# A nanobody against a putative pre-16S rRNA nuclease

Target, a putative pre-16S rRNA nuclease from Brockia lithotrophica: MGRVLALDVGTRTIGVAVSDPLGITAQGLETIFRRGGNEYARLLELLEKYEVTTVVIGYPRHLDGRPGETARQAEDVARFLAKRTDVEIVFWDERLTTQEALRALREAGASPARKKERKDVLAAQLLLDSYLRRRKGGTP

Starting nanobody (VHH): QVQLVESGGGLVQPRGSLRLSCAASGFTGDVIAMSWYRQAPGKEREMVSTIFSSGGSTNYSDSVKGRFTISRDNAKNTVYLHMNSLKPEDTAVYYCNANLLSENPWGQGTQVTVSS

The two are predicted to dock like this:
């Protein structure tokens, strides 16, 4: 049983979280800065290092159902992974996880500057947590 | 309820061609990607091709690149796999899969047999 990696894909960054080997808990891992393809090499390293079998990718969507601004970014990452690896790819609704991440950082007293820096990783962690709960039959 | 129904499989001679169809129904929201997978007897299911909704980008496994073409008819919610230059090793059950938001439904599969 391999780990699950969750990605919060933005235009400049990718927030990353990873599960434990049993797929029970989510841990924020890092922010990857996107610089002309270097992000893809880092993703491959992480997939190998953690023996990842499933990648959960947040899919941005407006409330009216239209694809969000970064939908193409999420799809491009998925296309790369599908070509270079045999991991299972799952798209997951991220509309609420960004708001939840900001709320959690505010309640923890994080400064505005720190909230911006940590939002991507926390959003990825919340995205992964949401996926893990649904996979085990938990209430969303 | 989302349903995927494959069709177009059958028996074909080597170097022949086939077109598979995957008709999707019950979709009310986003179809992010549609894929074809195949599984030969005694082997694991493998990705053949994927088409993404944003920008229409496509992906192919190395074993079919240049021979197979995936396309989509948005008006009919149907995805096609045009298979050319077929080989005996292409013999498999071909499955349609959709990546929806939070769901990944599968079709029941259609048999493709390339005679040796």
């Amino acid at each position: 049983m391999g780990r699950v990696l969750a990605l919060d894909v933005g235009t400049r960054t990718i927030g990353v979280a990873v599960s434990d080997p049993l797929g029970i808990t989510a841990q924020g891992l890092e922010t990857i800065f996107r610089r002309g393809g270097n992000e893809y090499a880092r993703l491959l390293e992480l997939l190998e290092k953690y023996e990842v079998t499933t990648v959960v990718i947040g899919y941005p969507r407006h409330l009216d159902g239209r694809p969000g601004e970064t939908a193409r970014q999420a799809e491009d990452v998925a296309r790369f992974l599908a070509k270079r690896t045999d991991v299972e790819i799952v798209f997951w609704d991220e509309r609420l996880t960004t708001q939840e991440a900001l709320r959690a950082l505010r309640e923890a007293g994080a400064s505005p500057a720190r909230k911006k820096e940590r939002k991507d990783v926390l959003a990825a962690q919340l995205l992964l947590d949401s996926y893990l709960r649904r996979r085990k039959g938990g209430t969303p | 309820q989302v349903q995927l129904v494959e069709s177009g499989g059958g028996l074909v001679q080597p170097r022949g061609s086939l077109r598979l169809s995957c008709a999707a129904s019950g979709f009310t929201g986003d179809v992010i990607a549609m894929s074809w997978y195949r599984q030969a007897p005694g082997k694991e299911r493998e990705m053949v091709s994927t088409i993404f909704s944003s920008g229409g980008s496509t992906n192919y496994s190395d074993s079919v690149k240049g021979r197979f073409t995936i396309s989509r008819d948005n008006a009919k919610n149907t995805v096609y796999l045009h298979m050319n230059s077929l080989k005996p090793e292409d013999t498999a059950v071909y499955y349609c899969n959709a990546n929806l938001l939070s769901e990944n439904p599968w079709g029941q599969g259609t048999q493709v047999t390339v005679s040796s």

The target site combined a strand running from Glu88 to Asp93, the strand residue Tyr59, and a helical face bearing Glu75, Ala78, Arg79, Ala82 and Lys83, with Arg134 on another helix. The nanobody's CDR2 faced the Glu75–Lys83 helix, while CDR3 hydrogen-bonded to the strand's backbone. From CDR1, Ile32 reached target Tyr59, Glu75 and Phe91.

Residues are numbered sequentially along each chain, not by an antibody scheme, and every change is in the nanobody. All structures and binding outcomes were computed by a predictive model, not measured. Each step was compared with the baseline, the best design up to that point.

## Step 1: p.Ile32Pro/p.Ser57Gly/p.Ser102Asn/p.Asn104Thr

Binder Ile32 lay against target Tyr59, Glu75 and Phe91, while Ser102 paired backbones with target Phe91 and rested on Trp92. Ser57 only brushed target Arg79, as Asn104 did Glu88, Ile89 and Val90. Together, the four changes left predicted binding about the same, and none was kept.

Pro32 lost the Glu75 contact, Gly57 and Thr104 stayed marginal, and binder Leu101 gained a contact with Phe91. Asn102 preserved the backbone pairing, so the interface probably changed too little to matter.

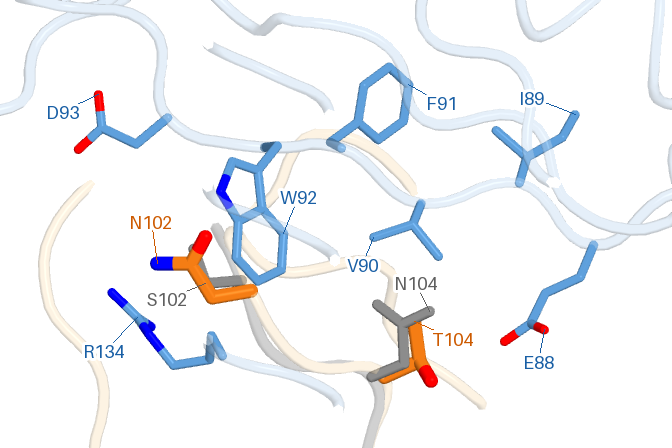
p.Ser102Asn and p.Asn104Thr beside target Glu88 to Asp93, with old side chains gray, new ones orange and target residues blue. In every panel, a dashed line is a polar contact in that particular model; some don't hold up in repeat predictions, and the text doesn't count them.

## Step 2: p.Leu100Phe/p.Ser102Val

In CDR3, Leu100 grazed target Phe91, and Ser102 made its backbone bond to the same residue. The pair was predicted to weaken binding and was dropped.

The model could not place the variant reliably. A bulkier ring at 100 or the loss of the hydroxyl at 102 may have unsettled the loop, but the two could not be separated.

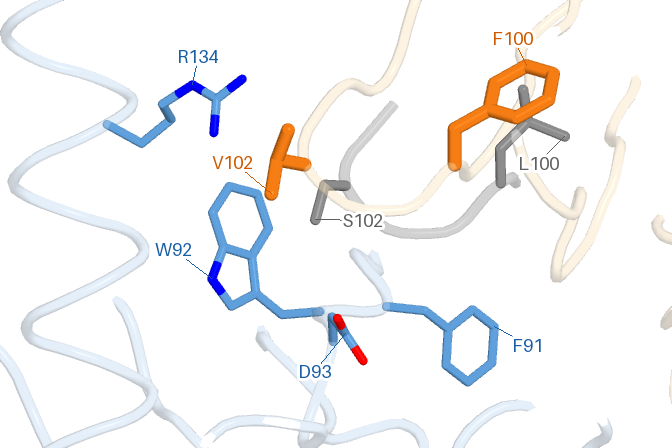
p.Ser102Val and p.Leu100Phe near target Phe91, Trp92, Asp93 and Arg134.

## Step 3: p.Ser57Arg/p.Asn59Trp

Binder Ser57 sat at the fringe of target Arg79. Binder Asn59 hydrogen-bonded to that arginine's backbone and lay against both it and Lys83. Predicted binding weakened, so the baseline stood.

No dependable complex emerged. Arg57 would bring positive charge toward an already basic patch, and Trp59 would put a large ring in place of a small amide; either could have been responsible.

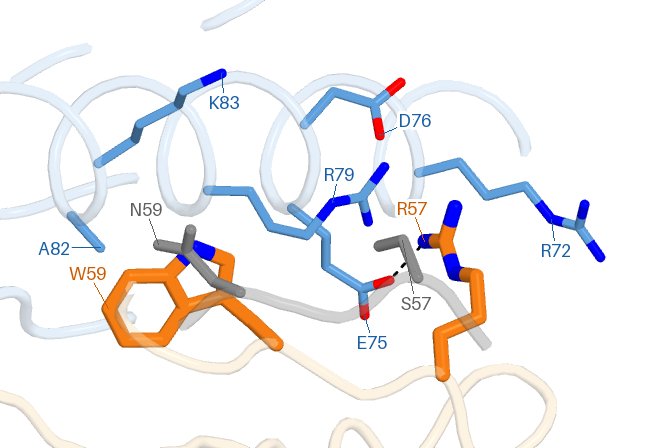
p.Asn59Trp and p.Ser57Arg by target Glu75, Arg79, Ala82 and Lys83.

## Step 4: p.Leu101Tyr/p.Ser102Tyr

Binder Leu101 contacted target Arg61, Trp92 and Asp93, next to Ser102 and its backbone bond with Phe91. The two tyrosines made no appreciable difference to predicted binding and were not adopted.

Tyr101 added target Tyr59, and Tyr102 reached Arg134 but gave up the backbone bond. Binder Ser54 picked up target Pro67, while Ile32 lost Glu75. The gains and losses may have cancelled.

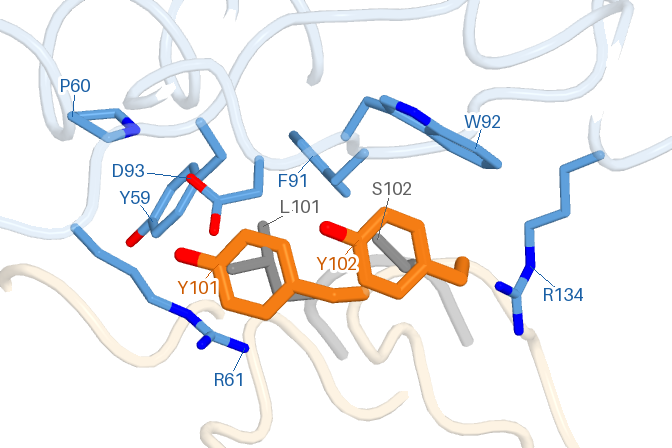
p.Leu101Tyr and p.Ser102Tyr among target Tyr59, Arg61, Phe91, Trp92, Asp93 and Arg134.

## Step 5: p.Leu101Val

This step shortened binder Leu101, which rested on target Arg61, Trp92 and Asp93. The change was predicted to strengthen binding, and the variant became the baseline.

Val101 kept those partners and added target Tyr59, while neighboring Ser102 gained a hydrogen bond to the backbone of target Asp93. Valine is compact and favors an extended backbone, which may have seated CDR3 more closely along the strand.

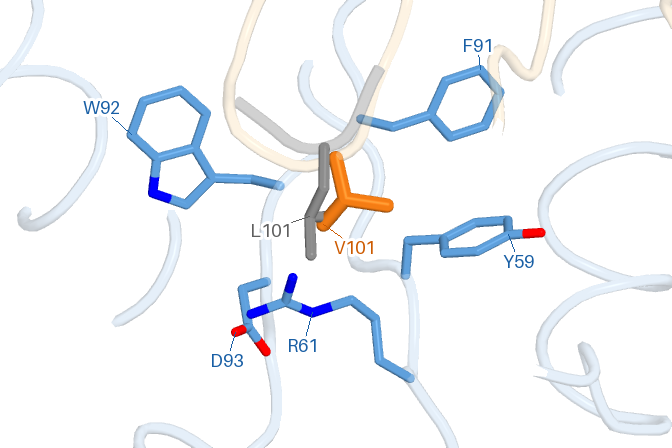
p.Leu101Val beside target Tyr59, Arg61, Trp92 and Asp93.

## Step 6: p.Ile32Leu/p.Ser54Thr/p.Leu100Met/p.Ser102Ile

Binder Ile32 touched target Tyr59, Glu75 and Phe91, and Ser102 now bonded to the backbones of both Phe91 and Asp93. Ser54 lightly met target Glu75 and Arg79, and Leu100 skimmed Phe91. The set was predicted to weaken binding sharply and was discarded.

The variant's placement was too uncertain to read. Isoleucine cannot make the side-chain hydrogen bond that serine offered at 102, though the other three changes may also have contributed.

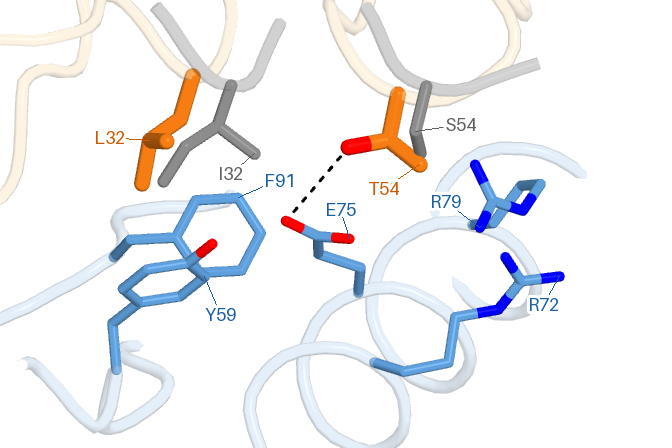
p.Ile32Leu and p.Ser54Thr near target Tyr59, Glu75, Arg79 and Phe91.

## Step 7: p.Ser102Phe

Binder Ser102, lying on target Trp92 and bonded to the Phe91 and Asp93 backbones, was changed alone. A large loss of binding was predicted, and serine stayed.

Again the model found no trustworthy arrangement. Size alone seemed an incomplete explanation, since tyrosine had been tolerated here in step 4, albeit beside a different residue 101. The lack of a polar group was a plausible cause.

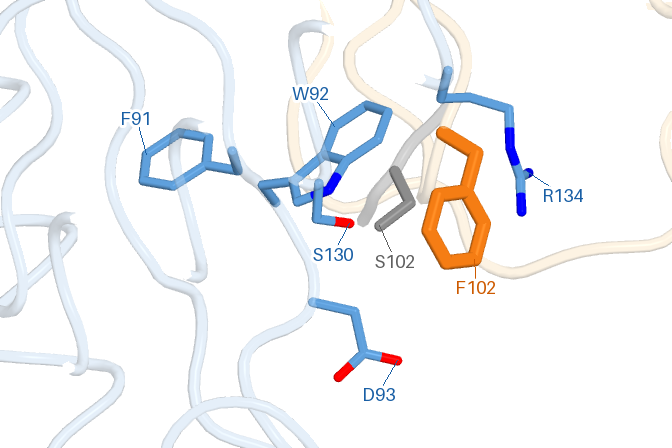
p.Ser102Phe near target Phe91, Trp92, Asp93 and Arg134.

## Step 8: p.Gly55Asp

Gly55 in CDR2 had no lasting contact with the target. Aspartate there was predicted to strengthen binding and was carried forward.

Asp55 formed a salt bridge with target Arg79. The gain probably came from giving this positively charged helix residue a negative partner, from a position that had offered no side chain.

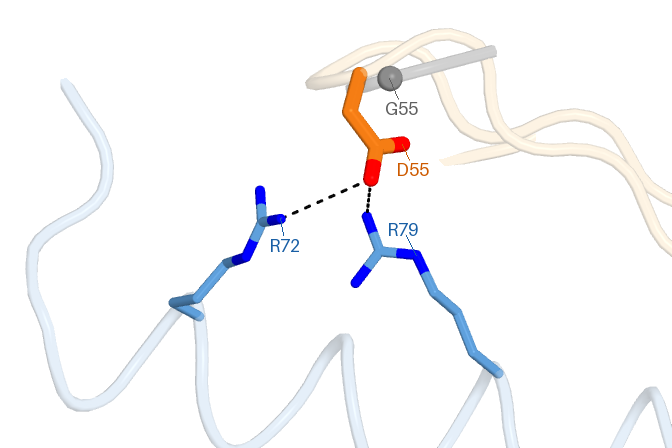
p.Gly55Asp with target Arg72 and Arg79.

## Step 9: p.Phe52Leu/p.Ser54Phe/p.Asn59Tyr/p.Leu100Pro

In the new baseline, binder Phe52 covered target Ala78 and Arg79, Ser54 hydrogen-bonded to Glu75 and Arg79, and Asn59 leaned on Ala82 and Lys83. Leu100 remained at the margin of target Phe91. Predicted binding fell steeply with these four changes, and all were set aside.

No reliable complex was obtained. The variant removed both an aromatic ring and a hydrogen-bonding hydroxyl from the helix contact, while proline restricted the CDR3 backbone, so several causes were possible.

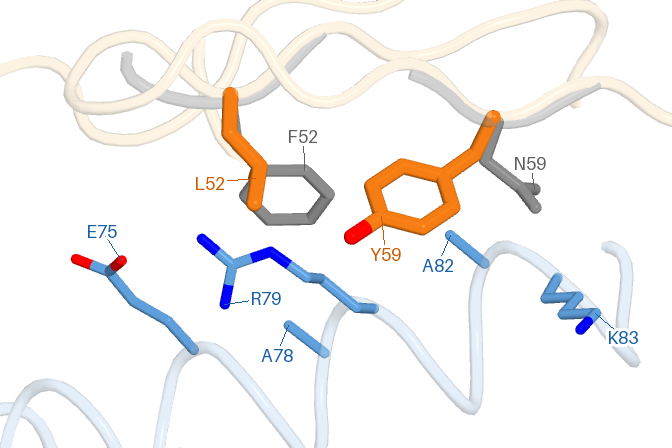
p.Asn59Tyr and p.Phe52Leu, with the variant overlaid on the earlier design's pose, near target Ala78, Arg79, Ala82 and Lys83.

## Step 10: p.Asp55Gln

Binder Asp55, the salt-bridge partner of target Arg79, was exchanged for a longer, neutral amide. This was predicted to weaken binding greatly, so aspartate was retained.

Gln55 lay against target Arg72 instead. Binder Ser54 also lost its hydrogen bond to Arg79, and Asn59 its contact with Ala82. The salt bridge thus appeared to help hold the rest of CDR2 on the helix.

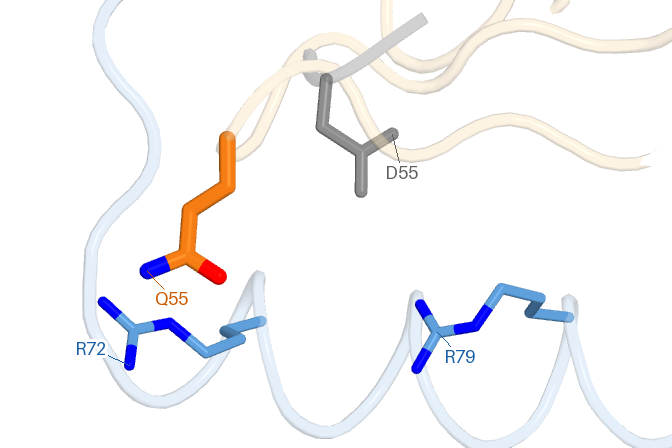
p.Asp55Gln with target Arg72 and Arg79.

## Step 11: p.Val31Ile/p.Asn104Arg

Val31 in CDR1 made no steady target contact, and Asn104 in CDR3 rested on target Val90. The model predicted stronger binding, and both changes entered the baseline.

Arg104 kept Val90, formed a salt bridge with target Glu88 and hydrogen-bonded to the Ile89 backbone, although binder Ser57 lost a hydrogen bond to Arg79. Ile31 stayed clear of the target. Arginine's reach and charge were the likelier source of the gain, but this step did not isolate them.

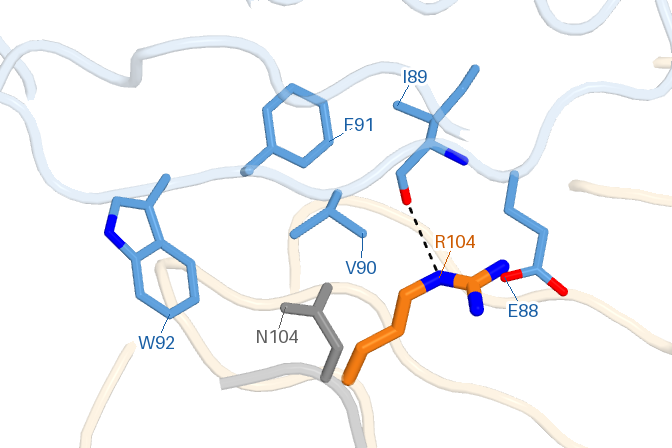
p.Asn104Arg beside target Glu88, Ile89 and Val90.

## Step 12: p.Thr28Val/p.Gly29His/p.Ser53Met/p.Ser102Asn

Of these binder residues, only Ser102 consistently met the target, through Trp92 and the Phe91 and Asp93 backbones. The combination was predicted to strengthen binding and became the baseline.

Asn102 reproduced serine's contacts, and Val28, His29 and Met53 made no lasting ones. The contacts did not explain the gain, and no single change could be credited.

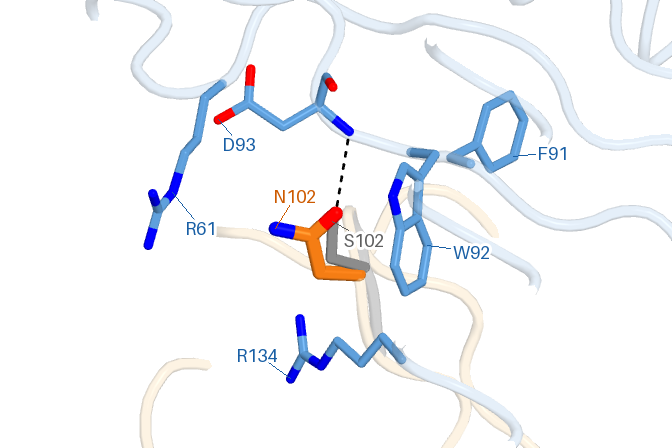
p.Ser102Asn beside target Phe91, Trp92 and Asp93.

## Step 13: p.Phe52Leu/p.Leu100Ser

Binder Phe52 now spanned target Ala78, Arg79 and Ala82, whereas Leu100 still only grazed Phe91. Much weaker binding was predicted, and neither change was kept.

The model could not settle on a complex. Leucine may cover the small alanines less well than a flat ring does. However, both variants carrying Leu52 also altered Leu100, which might support CDR3 despite its slight target contact.

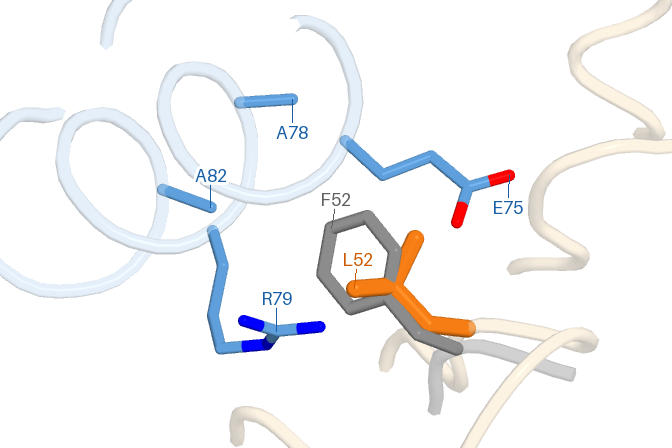
p.Phe52Leu near target Glu75, Ala78, Arg79 and Ala82.

## Step 14: p.Val101Leu

Binder Val101, in contact with target Tyr59, Trp92 and Asp93, was returned to leucine. The reversion was predicted to weaken binding, and valine remained.

Leu101 kept those contacts and added target Arg61 and Phe91, while binder Asn59 regained Lys83. Touching more residues therefore did not help. As in step 5, valine's shape probably suited the strand better.

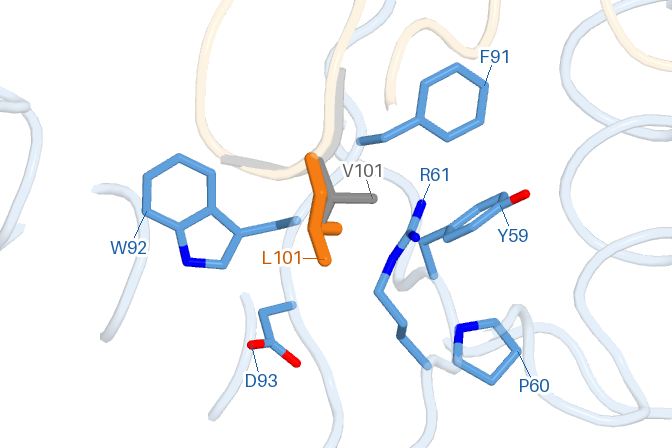
p.Val101Leu among target Tyr59, Arg61, Phe91, Trp92 and Asp93.

## Step 15: p.Asn102Leu

Binder Asn102 lay on target Trp92 and bonded to the backbones of Phe91 and Asp93. Leucine, similar in size but nonpolar, was predicted to weaken binding markedly and was not adopted.

Leu102 kept the backbone pairing with Phe91 and still touched Trp92 and Asp93, but the hydrogen bond to Asp93 disappeared. A new bond from binder Asn59 to the target Ala82 backbone did not compensate. This pointed again to the value of a polar side chain at 102.

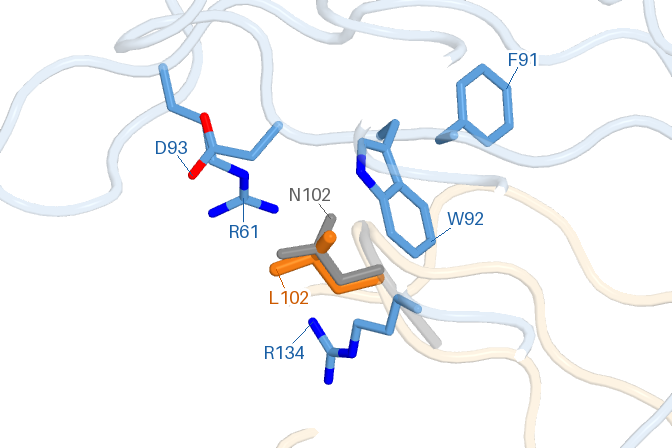
p.Asn102Leu beside target Phe91, Trp92 and Asp93.

## Step 16: p.Arg104Asn

Binder Arg104, which engaged target Glu88, Ile89 and Val90, was returned to asparagine. Predicted binding weakened, and arginine was kept.

Asn104 held the Ile89 backbone bond and the Val90 contact but lost Glu88. Elsewhere, binder Ser57 regained its bond to target Arg79, while Asp55 lay less closely against that residue. This single change supported the Glu88 salt bridge as a contributor in step 11.

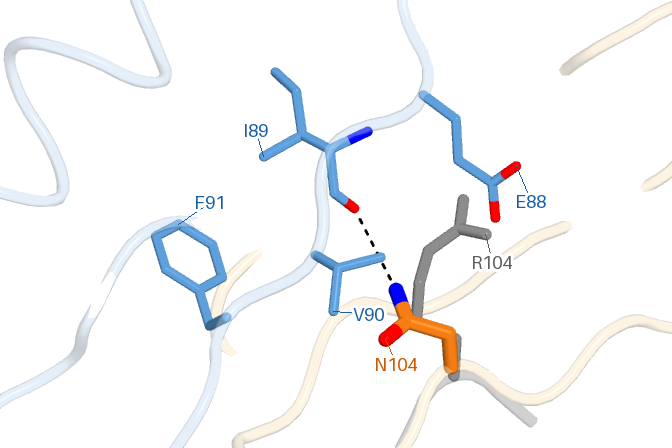
p.Arg104Asn beside target Glu88, Ile89 and Val90.

## The resulting design

The best design came from step 12: QVQLVESGGGLVQPRGSLRLSCAASGFVHDIIAMSWYRQAPGKEREMVSTIFMSDGSTNYSDSVKGRFTISRDNAKNTVYLHMNSLKPEDTAVYYCNANLVNERPWGQGTQVTVSS

It carried p.Thr28Val/p.Gly29His/p.Val31Ile/p.Ser53Met/p.Gly55Asp/p.Leu101Val/p.Ser102Asn/p.Asn104Arg. It was predicted to bind far more strongly than the starting nanobody, and its interface was modelled with confidence.

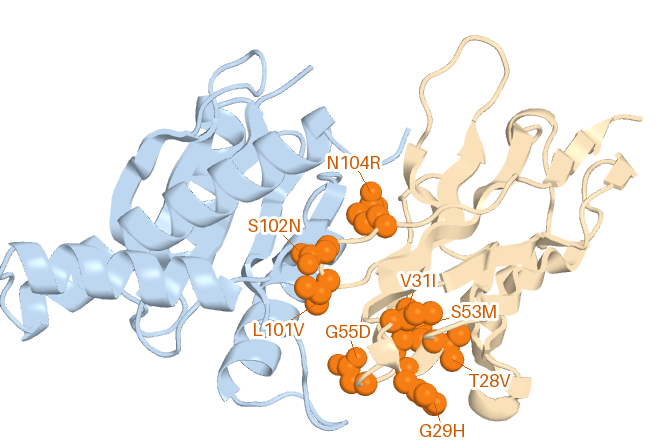
The whole final complex, with the target pale blue, the binder pale orange and side chains that differ from the start as orange spheres.

## What this target wants from a binder

Along the target's strand, the predictions favored a CDR3 that bonded to the backbone, through Asn99 to Ile89 and residue 102 to Phe91. Binder position 101 did best with compact valine against target Tyr59, Trp92 and Asp93. Position 102 suited a small polar residue, serine or asparagine, able to bond to the Asp93 backbone.

The predictions also favored complementary charges on both parts of the site: binder Asp55 against target Arg79, and binder Arg104 against target Glu88. The best design retained Ile32 on target Tyr59, Glu75 and Phe91, Phe52 over Ala78, Arg79 and Ala82, Ser54 bonded to Glu75 and Arg79, and Asn59 on Ala82, though none of these was tested alone.

The clearest things to avoid were a nonpolar side chain at binder position 102, loss of the charge at 55 or 104, and leucine in place of valine at 101. Variants that replaced Phe52 or Leu100, or put an aromatic residue at 59, were also predicted to bind more weakly, but always alongside other changes.